# Side-chain requirements of a nanobody against an anti-sigma factor antagonist

The site on this anti-sigma factor antagonist from Bacillales posed a mixed chemical problem: a binder had to cover nonpolar helix and loop surfaces while accommodating acidic side chains, which are costly to bury without polar partners.

Target sequence: MLQYSTTQEDSHLTVTFDGDFDIEATELIQDTIKPMLSDYSIVTINLSKVPFVDSSGMGLLIDLVRSMESSATVVRIAEVREEVFEVFELLQLPEILGEGTFV

Starting nanobody: EVQLVESGGGLVQPGGSLRLSCTTSTSLSSFLMVGWYRQAPGKQRELVASISVFDVTNYADSMKGRFTISRDNARNTVFLEMNNLTTEDTAVYYCNALELTRPFKKIDYWGQGTQVTVSS

Backbone model:
Amino acid sequence: MLQYSTTQEDSHLTVTFDGDFDIEATELIQDTIKPMLSDYSIVTINLSKVPFVDSSGMGLLIDLVRSMESSATVVRIAEVREEVFEVFELLQLPEILGEGTFV
Amino acid sequence: EVQLVESGGGLVQPGGSLRLSCTTSTSLSSFLMVGWYRQAPGKQRELVASISVFDVTNYADSMKGRFTISRDNARNTVFLEMNNLTTEDTAVYYCNALELTRPFKKIDYWGQGTQVTVSS
């Protein structure tokens, strides 16, 4: 079960996920996370506590980032574990989302 | 048990075309990537083309413009259209599927291979 916590400074929100990022996160992302993001100018998605992301989870990440493209909100993804990021690169997520998305 | 079954190989003249098919026993969307490799006698197995779960394709440089990979998720089938074949394309062609399993392992599955022979 994926958990999350938030920290806020001015109009910058950091959402830190804890656990596996897979299909079971769908309702959390769509019903809880997405609605909160548009109130901020910068959102950082911190994946430091996410040891596993599968294709469904990557799809949710793509959807999350792209859903903010029509707003003023800039979404960044930070602290991806090395082994997880290698899979992101293999599937070309940085190209799909834009190289500046990953920090 | 994951199974990959290739078909469509055969004998073709130089300049000819073939379409290879690979049917998977599980949903294509469960794999990170599916694709085709080939191995000629005395040579190492080499990537021909791959397509990711997000529809990103990759081709080996020598195949660009001649080969096209595609997939039909409804039929759990991956295709390789091969055009303008030369004798250097003669090889056994293998379907490959890449799965990500917990705790974080990449697992490759391979078909049995289908022979493609390009000769006069």

All structures and outcomes were computed predictions, and none was confirmed experimentally. Numbering is sequential along each chain and follows no antibody scheme.

Initially, the nanobody's CDR1 and CDR2 loops covered a mostly helical target patch including Met58, Ile62, Leu90 and Leu91. CDR3 lay over target Phe52, reaching target Asp20 and Asp22. Each nanobody mutant was compared with the reference, meaning the best design up to that point.

## 1. Phe54→Gln and Val56→Ala

With Phe54→Gln and Val56→Ala in CDR2, interaction with the target was predicted to be strongly disfavoured. Binder Phe54 had contacted target Met58, Gly59, Ile62, Leu91, Leu93 and Ile96, while binder Val56 met target Gln92 and Ile96. The mutant could not be placed reliably, plausibly because an amide and a methyl group offered too little nonpolar surface.

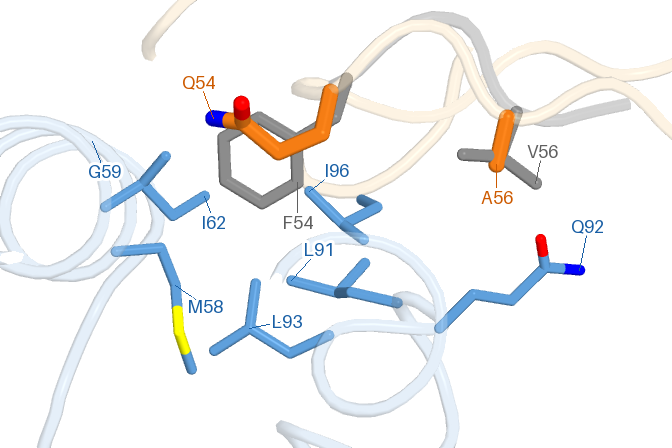
Phe54→Gln and Val56→Ala, with old side chains in gray, new ones in orange, and target residues including Met58, Ile62 and Ile96 in blue. Throughout, dashed lines are the polar contacts of just the one model drawn; only those that persist from model to model count as bonds in the text.

## 2. Leu98→His and Leu100→Ile

Versus the reference, the CDR3 mutant with Leu98→His and Leu100→Ile was computed to be much the weaker binder. Binder position 98 lost a marginal contact with target Leu90. Binder Ile100 kept target Phe52 and added Val87, and the binder's Ser29 backbone gained a hydrogen bond to target Ser55. These contacts did not explain the decline.

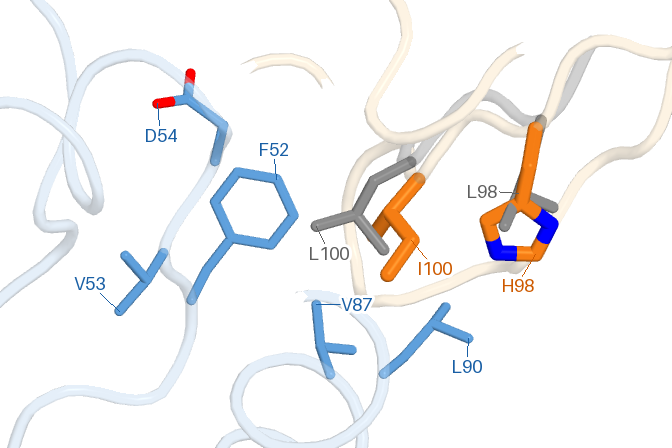
Leu98→His and Leu100→Ile with target Phe52, Val87 and Leu90.

## 3. Leu98→Ile and Pro103→Leu

The binder bearing Leu98→Ile and Pro103→Leu greatly underperformed the reference in the prediction. Both CDR3 positions lost their faint target contacts. Binder Leu100 moved from target Phe52 to Val87, and binder Arg102 lost its salt bridge to target Asp22. Proline restricts the backbone, so its removal may have reshaped the loop, although either mutation could have contributed.

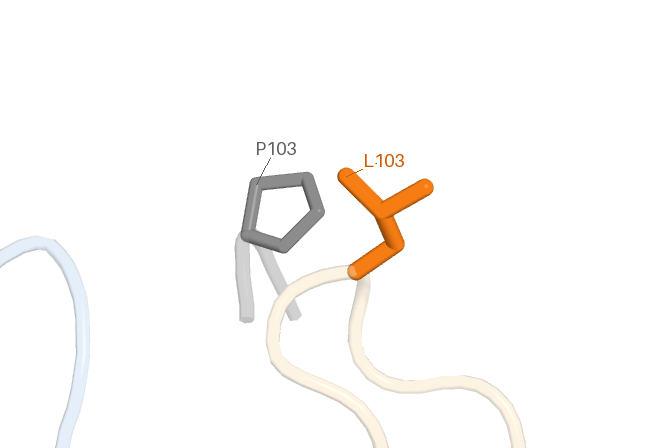
Pro103→Leu, with no target residue near enough to draw.

## 4. Ser29→Asp and Phe104→Gln

In predicted binding, Ser29→Asp in CDR1 and Phe104→Gln in CDR3 made the binder superior to the reference. Binder Gln104 retained the ring's contacts with target Phe52, Glu83, Val84 and Val87, and hydrogen-bonded to the target's Val53 backbone. Binder Leu100 additionally reached target Asp54 and Val87, while position 29 still only grazed target Ser55. A flexible chain may have suited position 104 better than a ring, but its effect was not isolated. Both mutations were carried forward.

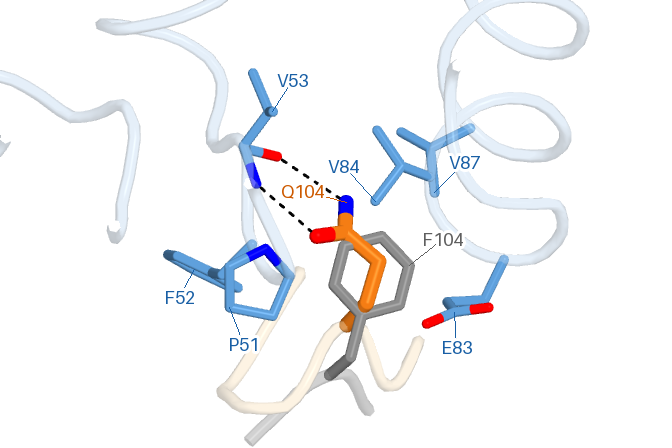
Phe104→Gln with target Phe52, Val53, Glu83 and Val87.

## 5. Arg102→Asn and Lys106→Trp

With Arg102→Asn and Lys106→Trp in CDR3, the modelled interaction was strongly disfavoured. Binder Arg102 had formed salt bridges with target Asp20 and Asp22 and rested on target Phe52, whereas binder Lys106 had only brushed target Val87 and Leu90. No dependable complex emerged. Lost charge pairing, added bulk or both may have been responsible.

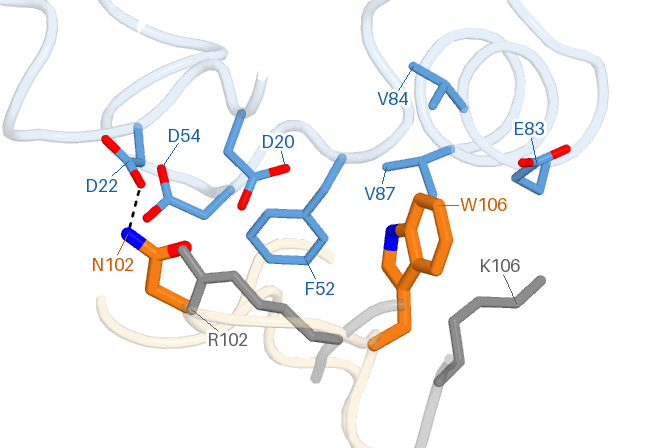
Arg102→Asn and Lys106→Trp with target Asp20, Asp22, Phe52 and Val87.

## 6. Ser52→Ala and Arg102→Tyr

Against the reference, the mutant with Ser52→Ala and Arg102→Tyr was predicted to bind far more weakly. Binder Tyr102 stayed on target Phe52 but, being neutral, could not replace the salt bridges. In CDR2, Ala52 remained peripheral, while Phe54 lost target Met58, Leu91 and Leu93. New contacts from binder Leu32 and Val53 apparently did not compensate.

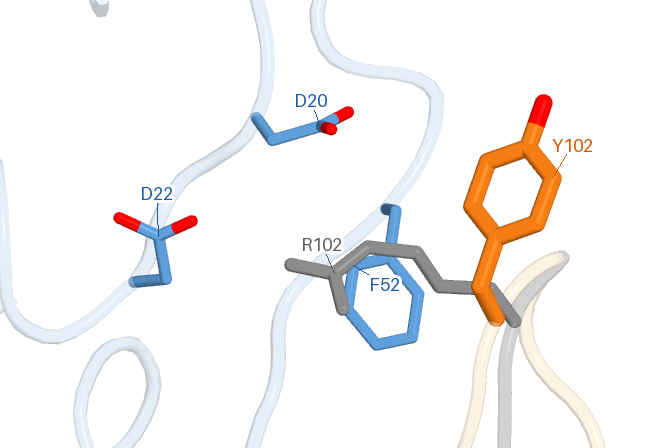
Arg102→Tyr with target Asp20, Asp22 and Phe52.

## 7. Leu32→Phe and Phe54→Tyr

The binder bearing Leu32→Phe and Phe54→Tyr fell far below the reference in computed performance. CDR1 position 32 extended its reach from target Leu91 to Ser55, Val87 and Leu90. Binder Tyr54 hydrogen-bonded to the target backbone at Ser55 and Gly59 but lost target Ile62, Leu93 and Ile96. Satisfying the hydroxyl may have drawn the ring away from its nonpolar partners.

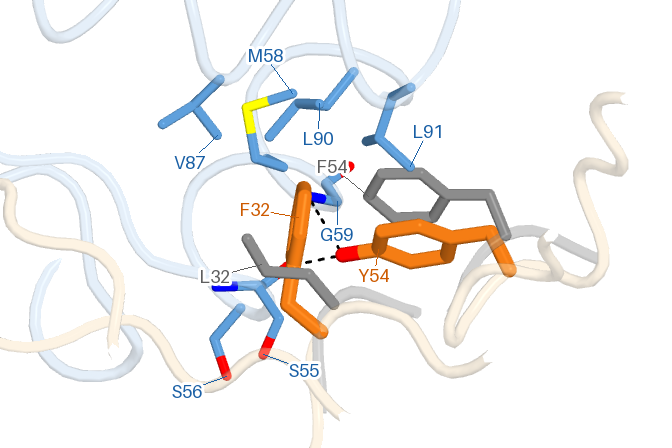
Leu32→Phe and Phe54→Tyr with target Ser55, Gly59 and Leu91.

## 8. Ser52→Val and Phe54→Leu

For expected binding, Ser52→Val and Phe54→Leu left the binder markedly inferior to the reference. Binder Val52 settled against target Leu91, but Leu54 in the same loop kept only target Ile62, and binder Val53 and Val56 also lost contacts. Leucine is hydrophobic but probably lacked the ring's reach and flat face.

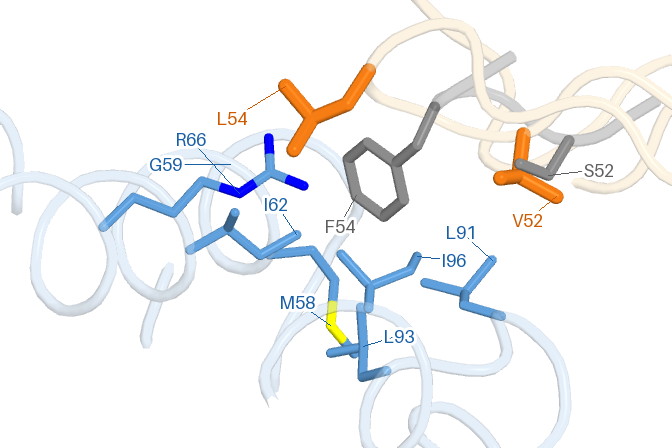
Ser52→Val and Phe54→Leu with target Met58, Ile62 and Leu91.

## 9. Val53→Leu and Thr101→Trp

With Val53→Leu in CDR2 and Thr101→Trp in CDR3, interaction was computed to be disfavoured. As before, binder position 53 contacted target Ser55 and position 101 skimmed target Phe52. The added bulk gained no partners, and binder Leu100 lost target Asp54, but these small changes offered no clear explanation.

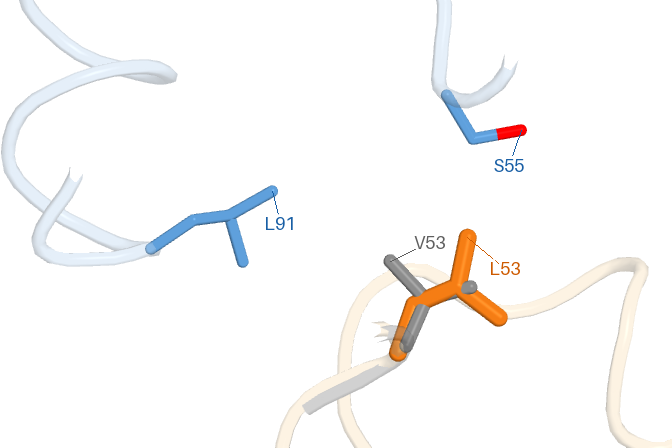
Val53→Leu with target Ser55 and Leu91.

## 10. Met33→Ile and Arg102→Ser

Versus the reference, the mutant with Met33→Ile and Arg102→Ser was the weaker predicted binder. In CDR1, Ile33 kept target Leu90 and added Leu91. Binder Ser102 retained target Phe52 without the salt bridges. Losing the charge pairing, along with contacts to target Gln92 and Asp54, plausibly outweighed the extra packing.

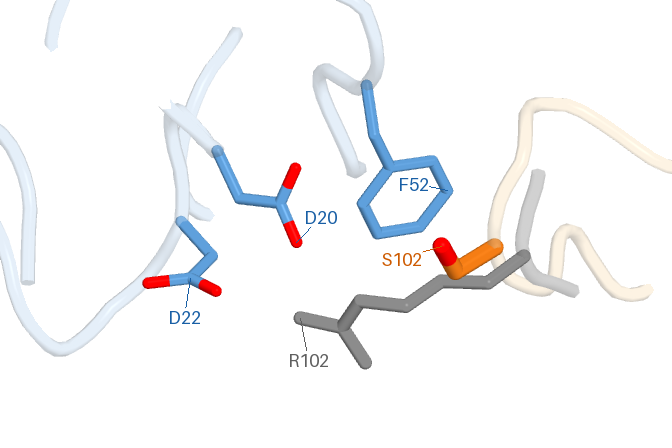
Arg102→Ser with target Asp20, Asp22 and Phe52.

## 11. Leu32→Glu and Ser52→Phe

The binder bearing Leu32→Glu and Ser52→Phe was predicted to underperform the reference severely. Binder Glu32 left target Leu91 for Ser55 and brought a negative charge near target Asp54, presumably causing repulsion. Binder Phe52 lay against target Leu91 and may have crowded binder Phe54, which lost target Leu91 and Leu93.

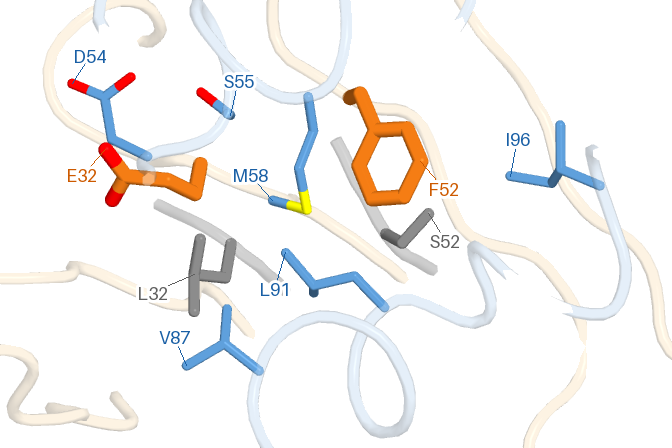
Leu32→Glu and Ser52→Phe with target Asp54, Ser55 and Leu91.

## 12. Met33→Ser and Gln104→Tyr

In modelled binding, Met33→Ser and Gln104→Tyr made the binder far inferior to the reference. Binder Ser33 no longer reached target Leu90. Binder Tyr104 kept glutamine's packing partners but lost the hydrogen bond to target Val53, and binder Leu100 lost target Asp54. A rigid ring may have fitted less well, although the two mutations could not be separated.

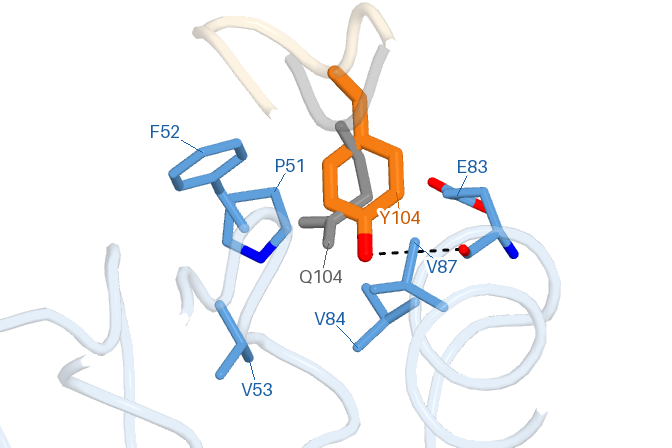
Gln104→Tyr with target Phe52, Val53, Glu83 and Val87.

## 13. Phe31→Leu and Gln104→Met

With Phe31→Leu and Gln104→Met, interaction with the target was predicted to be favoured. Binder Met104 retained target Phe52, Glu83, Val84 and Val87 while giving up the backbone hydrogen bond. A flexible thioether may have matched this largely nonpolar surface better than an amide. CDR1 position 31 had no persistent target contact in either form, but could have acted indirectly. This mutant became the reference.

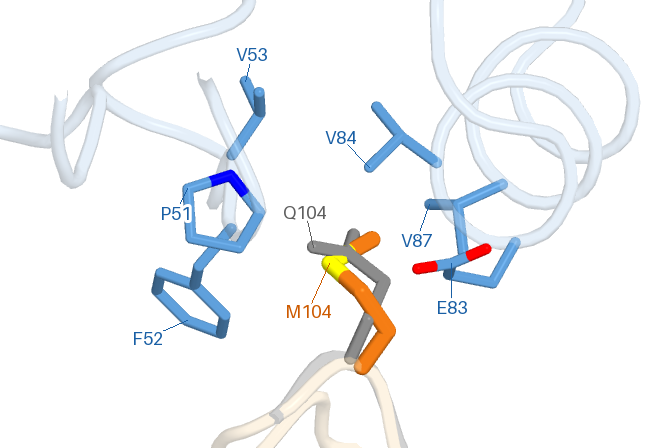
Gln104→Met with target Phe52, Glu83, Val84 and Val87.

## 14. Leu32→Ile and Phe54→Ile

Compared with the new reference, the mutant with Leu32→Ile and Phe54→Ile was expected to bind much more weakly. Binder Ile32 preserved the contact with target Leu91, but binder Ile54 reached only target Ile62 and Ile96. The shorter, branched chain seemingly could not span the helical patch.

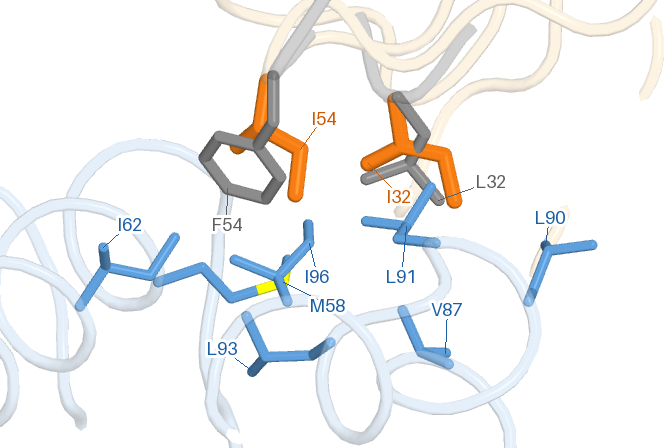
Leu32→Ile and Phe54→Ile with target Ile62, Leu91 and Ile96.

## 15. Asp29→Tyr and Leu32→Phe

The binder bearing Asp29→Tyr and Leu32→Phe trailed the reference by a wide computed margin. Binder position 29 kept the backbone hydrogen bond to target Ser55 present in the reference. Binder Phe32 retained target Leu91 and added Asp54, Ser55, Met58 and Val87, while binder Leu100 lost target Asp54. The contacts did not readily explain the decline, illustrating that broader contact need not mean better fit.

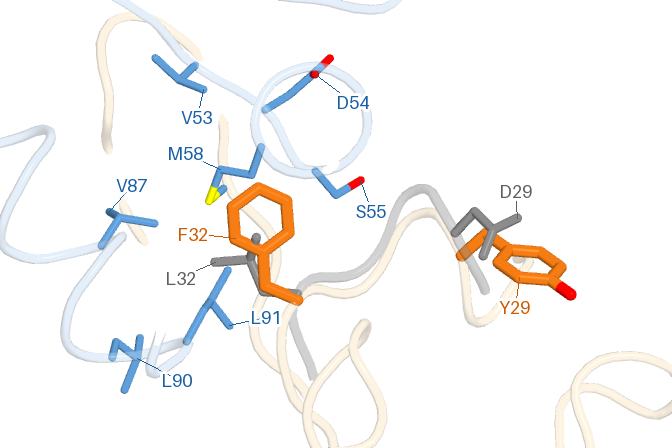
Asp29→Tyr and Leu32→Phe with target Asp54, Ser55, Met58 and Leu91.

## 16. Phe54→Val and Met104→His

In predicted affinity, Phe54→Val and Met104→His rendered the binder greatly inferior to the reference. Binder Val54 touched only target Ile62. Binder His104 hydrogen-bonded to the target's Pro51 backbone but lost target Val84 and Val87. The new bond probably could not offset reduced nonpolar coverage at both positions.

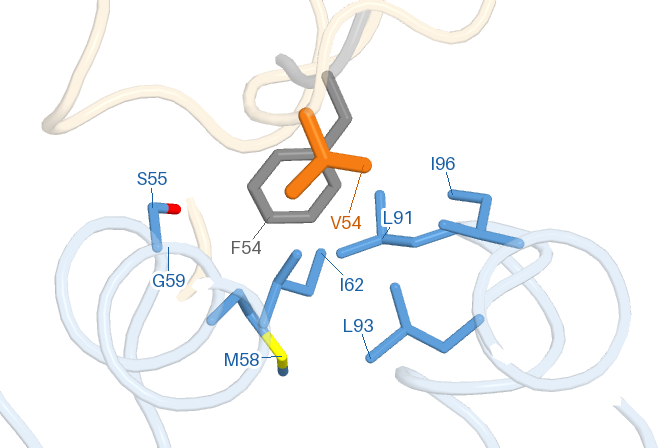
Phe54→Val with target Met58, Ile62, Leu91 and Ile96.

## 17. Ser30→Asn and Met33→Val

With Ser30→Asn and Met33→Val in CDR1, the predicted interaction was essentially unaffected. Binder position 30 still made no lasting target contact, and binder Val33 exchanged packing against target Leu90 for a glancing contact with Leu91. The Leu90 contact therefore seemed dispensable. The reference was retained.

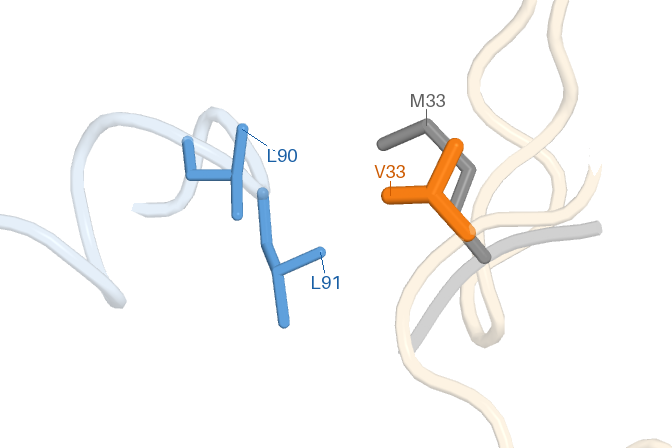
Met33→Val with target Leu90 and Leu91.

## Final design and target preferences

The best design carried Ser29→Asp, Phe31→Leu and Phe104→Met relative to the start. It was predicted to bind better than the starting nanobody, with a confidently modelled interface.

Final sequence: EVQLVESGGGLVQPGGSLRLSCTTSTSLDSLLMVGWYRQAPGKQRELVASISVFDVTNYADSMKGRFTISRDNARNTVFLEMNNLTTEDTAVYYCNALELTRPMKKIDYWGQGTQVTVSS

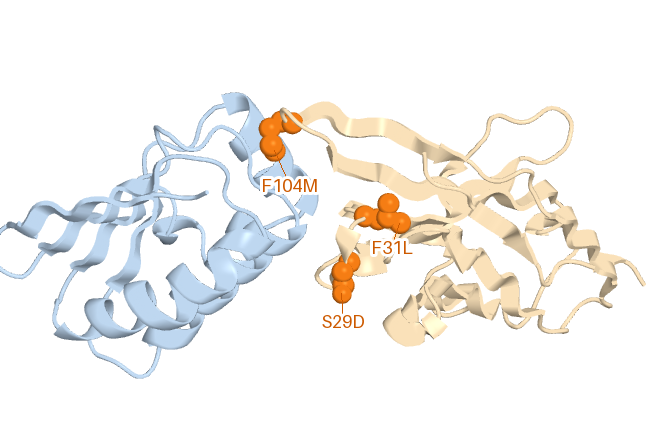
The final complex, with the target in pale blue, the binder in pale orange and side chains differing from the start as orange spheres.

Because mutations came in pairs, preferences at single positions remained inferences. The predictions favoured phenylalanine at binder position 54 to span the nonpolar helical patch, and arginine at 102 to pair with target Asp20 and Asp22. At 104 they favoured a flexible, unbranched chain, particularly methionine, against target Phe52, Val84 and Val87. Binder Leu32, Val53, Val56 and Leu100 supplied supporting packing, and position 33 tolerated valine.

The predictions argued against aliphatic or polar replacements at binder position 54, neutral residues at 102, rings at 104, and an aromatic or acidic side chain at 32. They also disfavoured hydrogen bonds gained at the expense of nonpolar packing.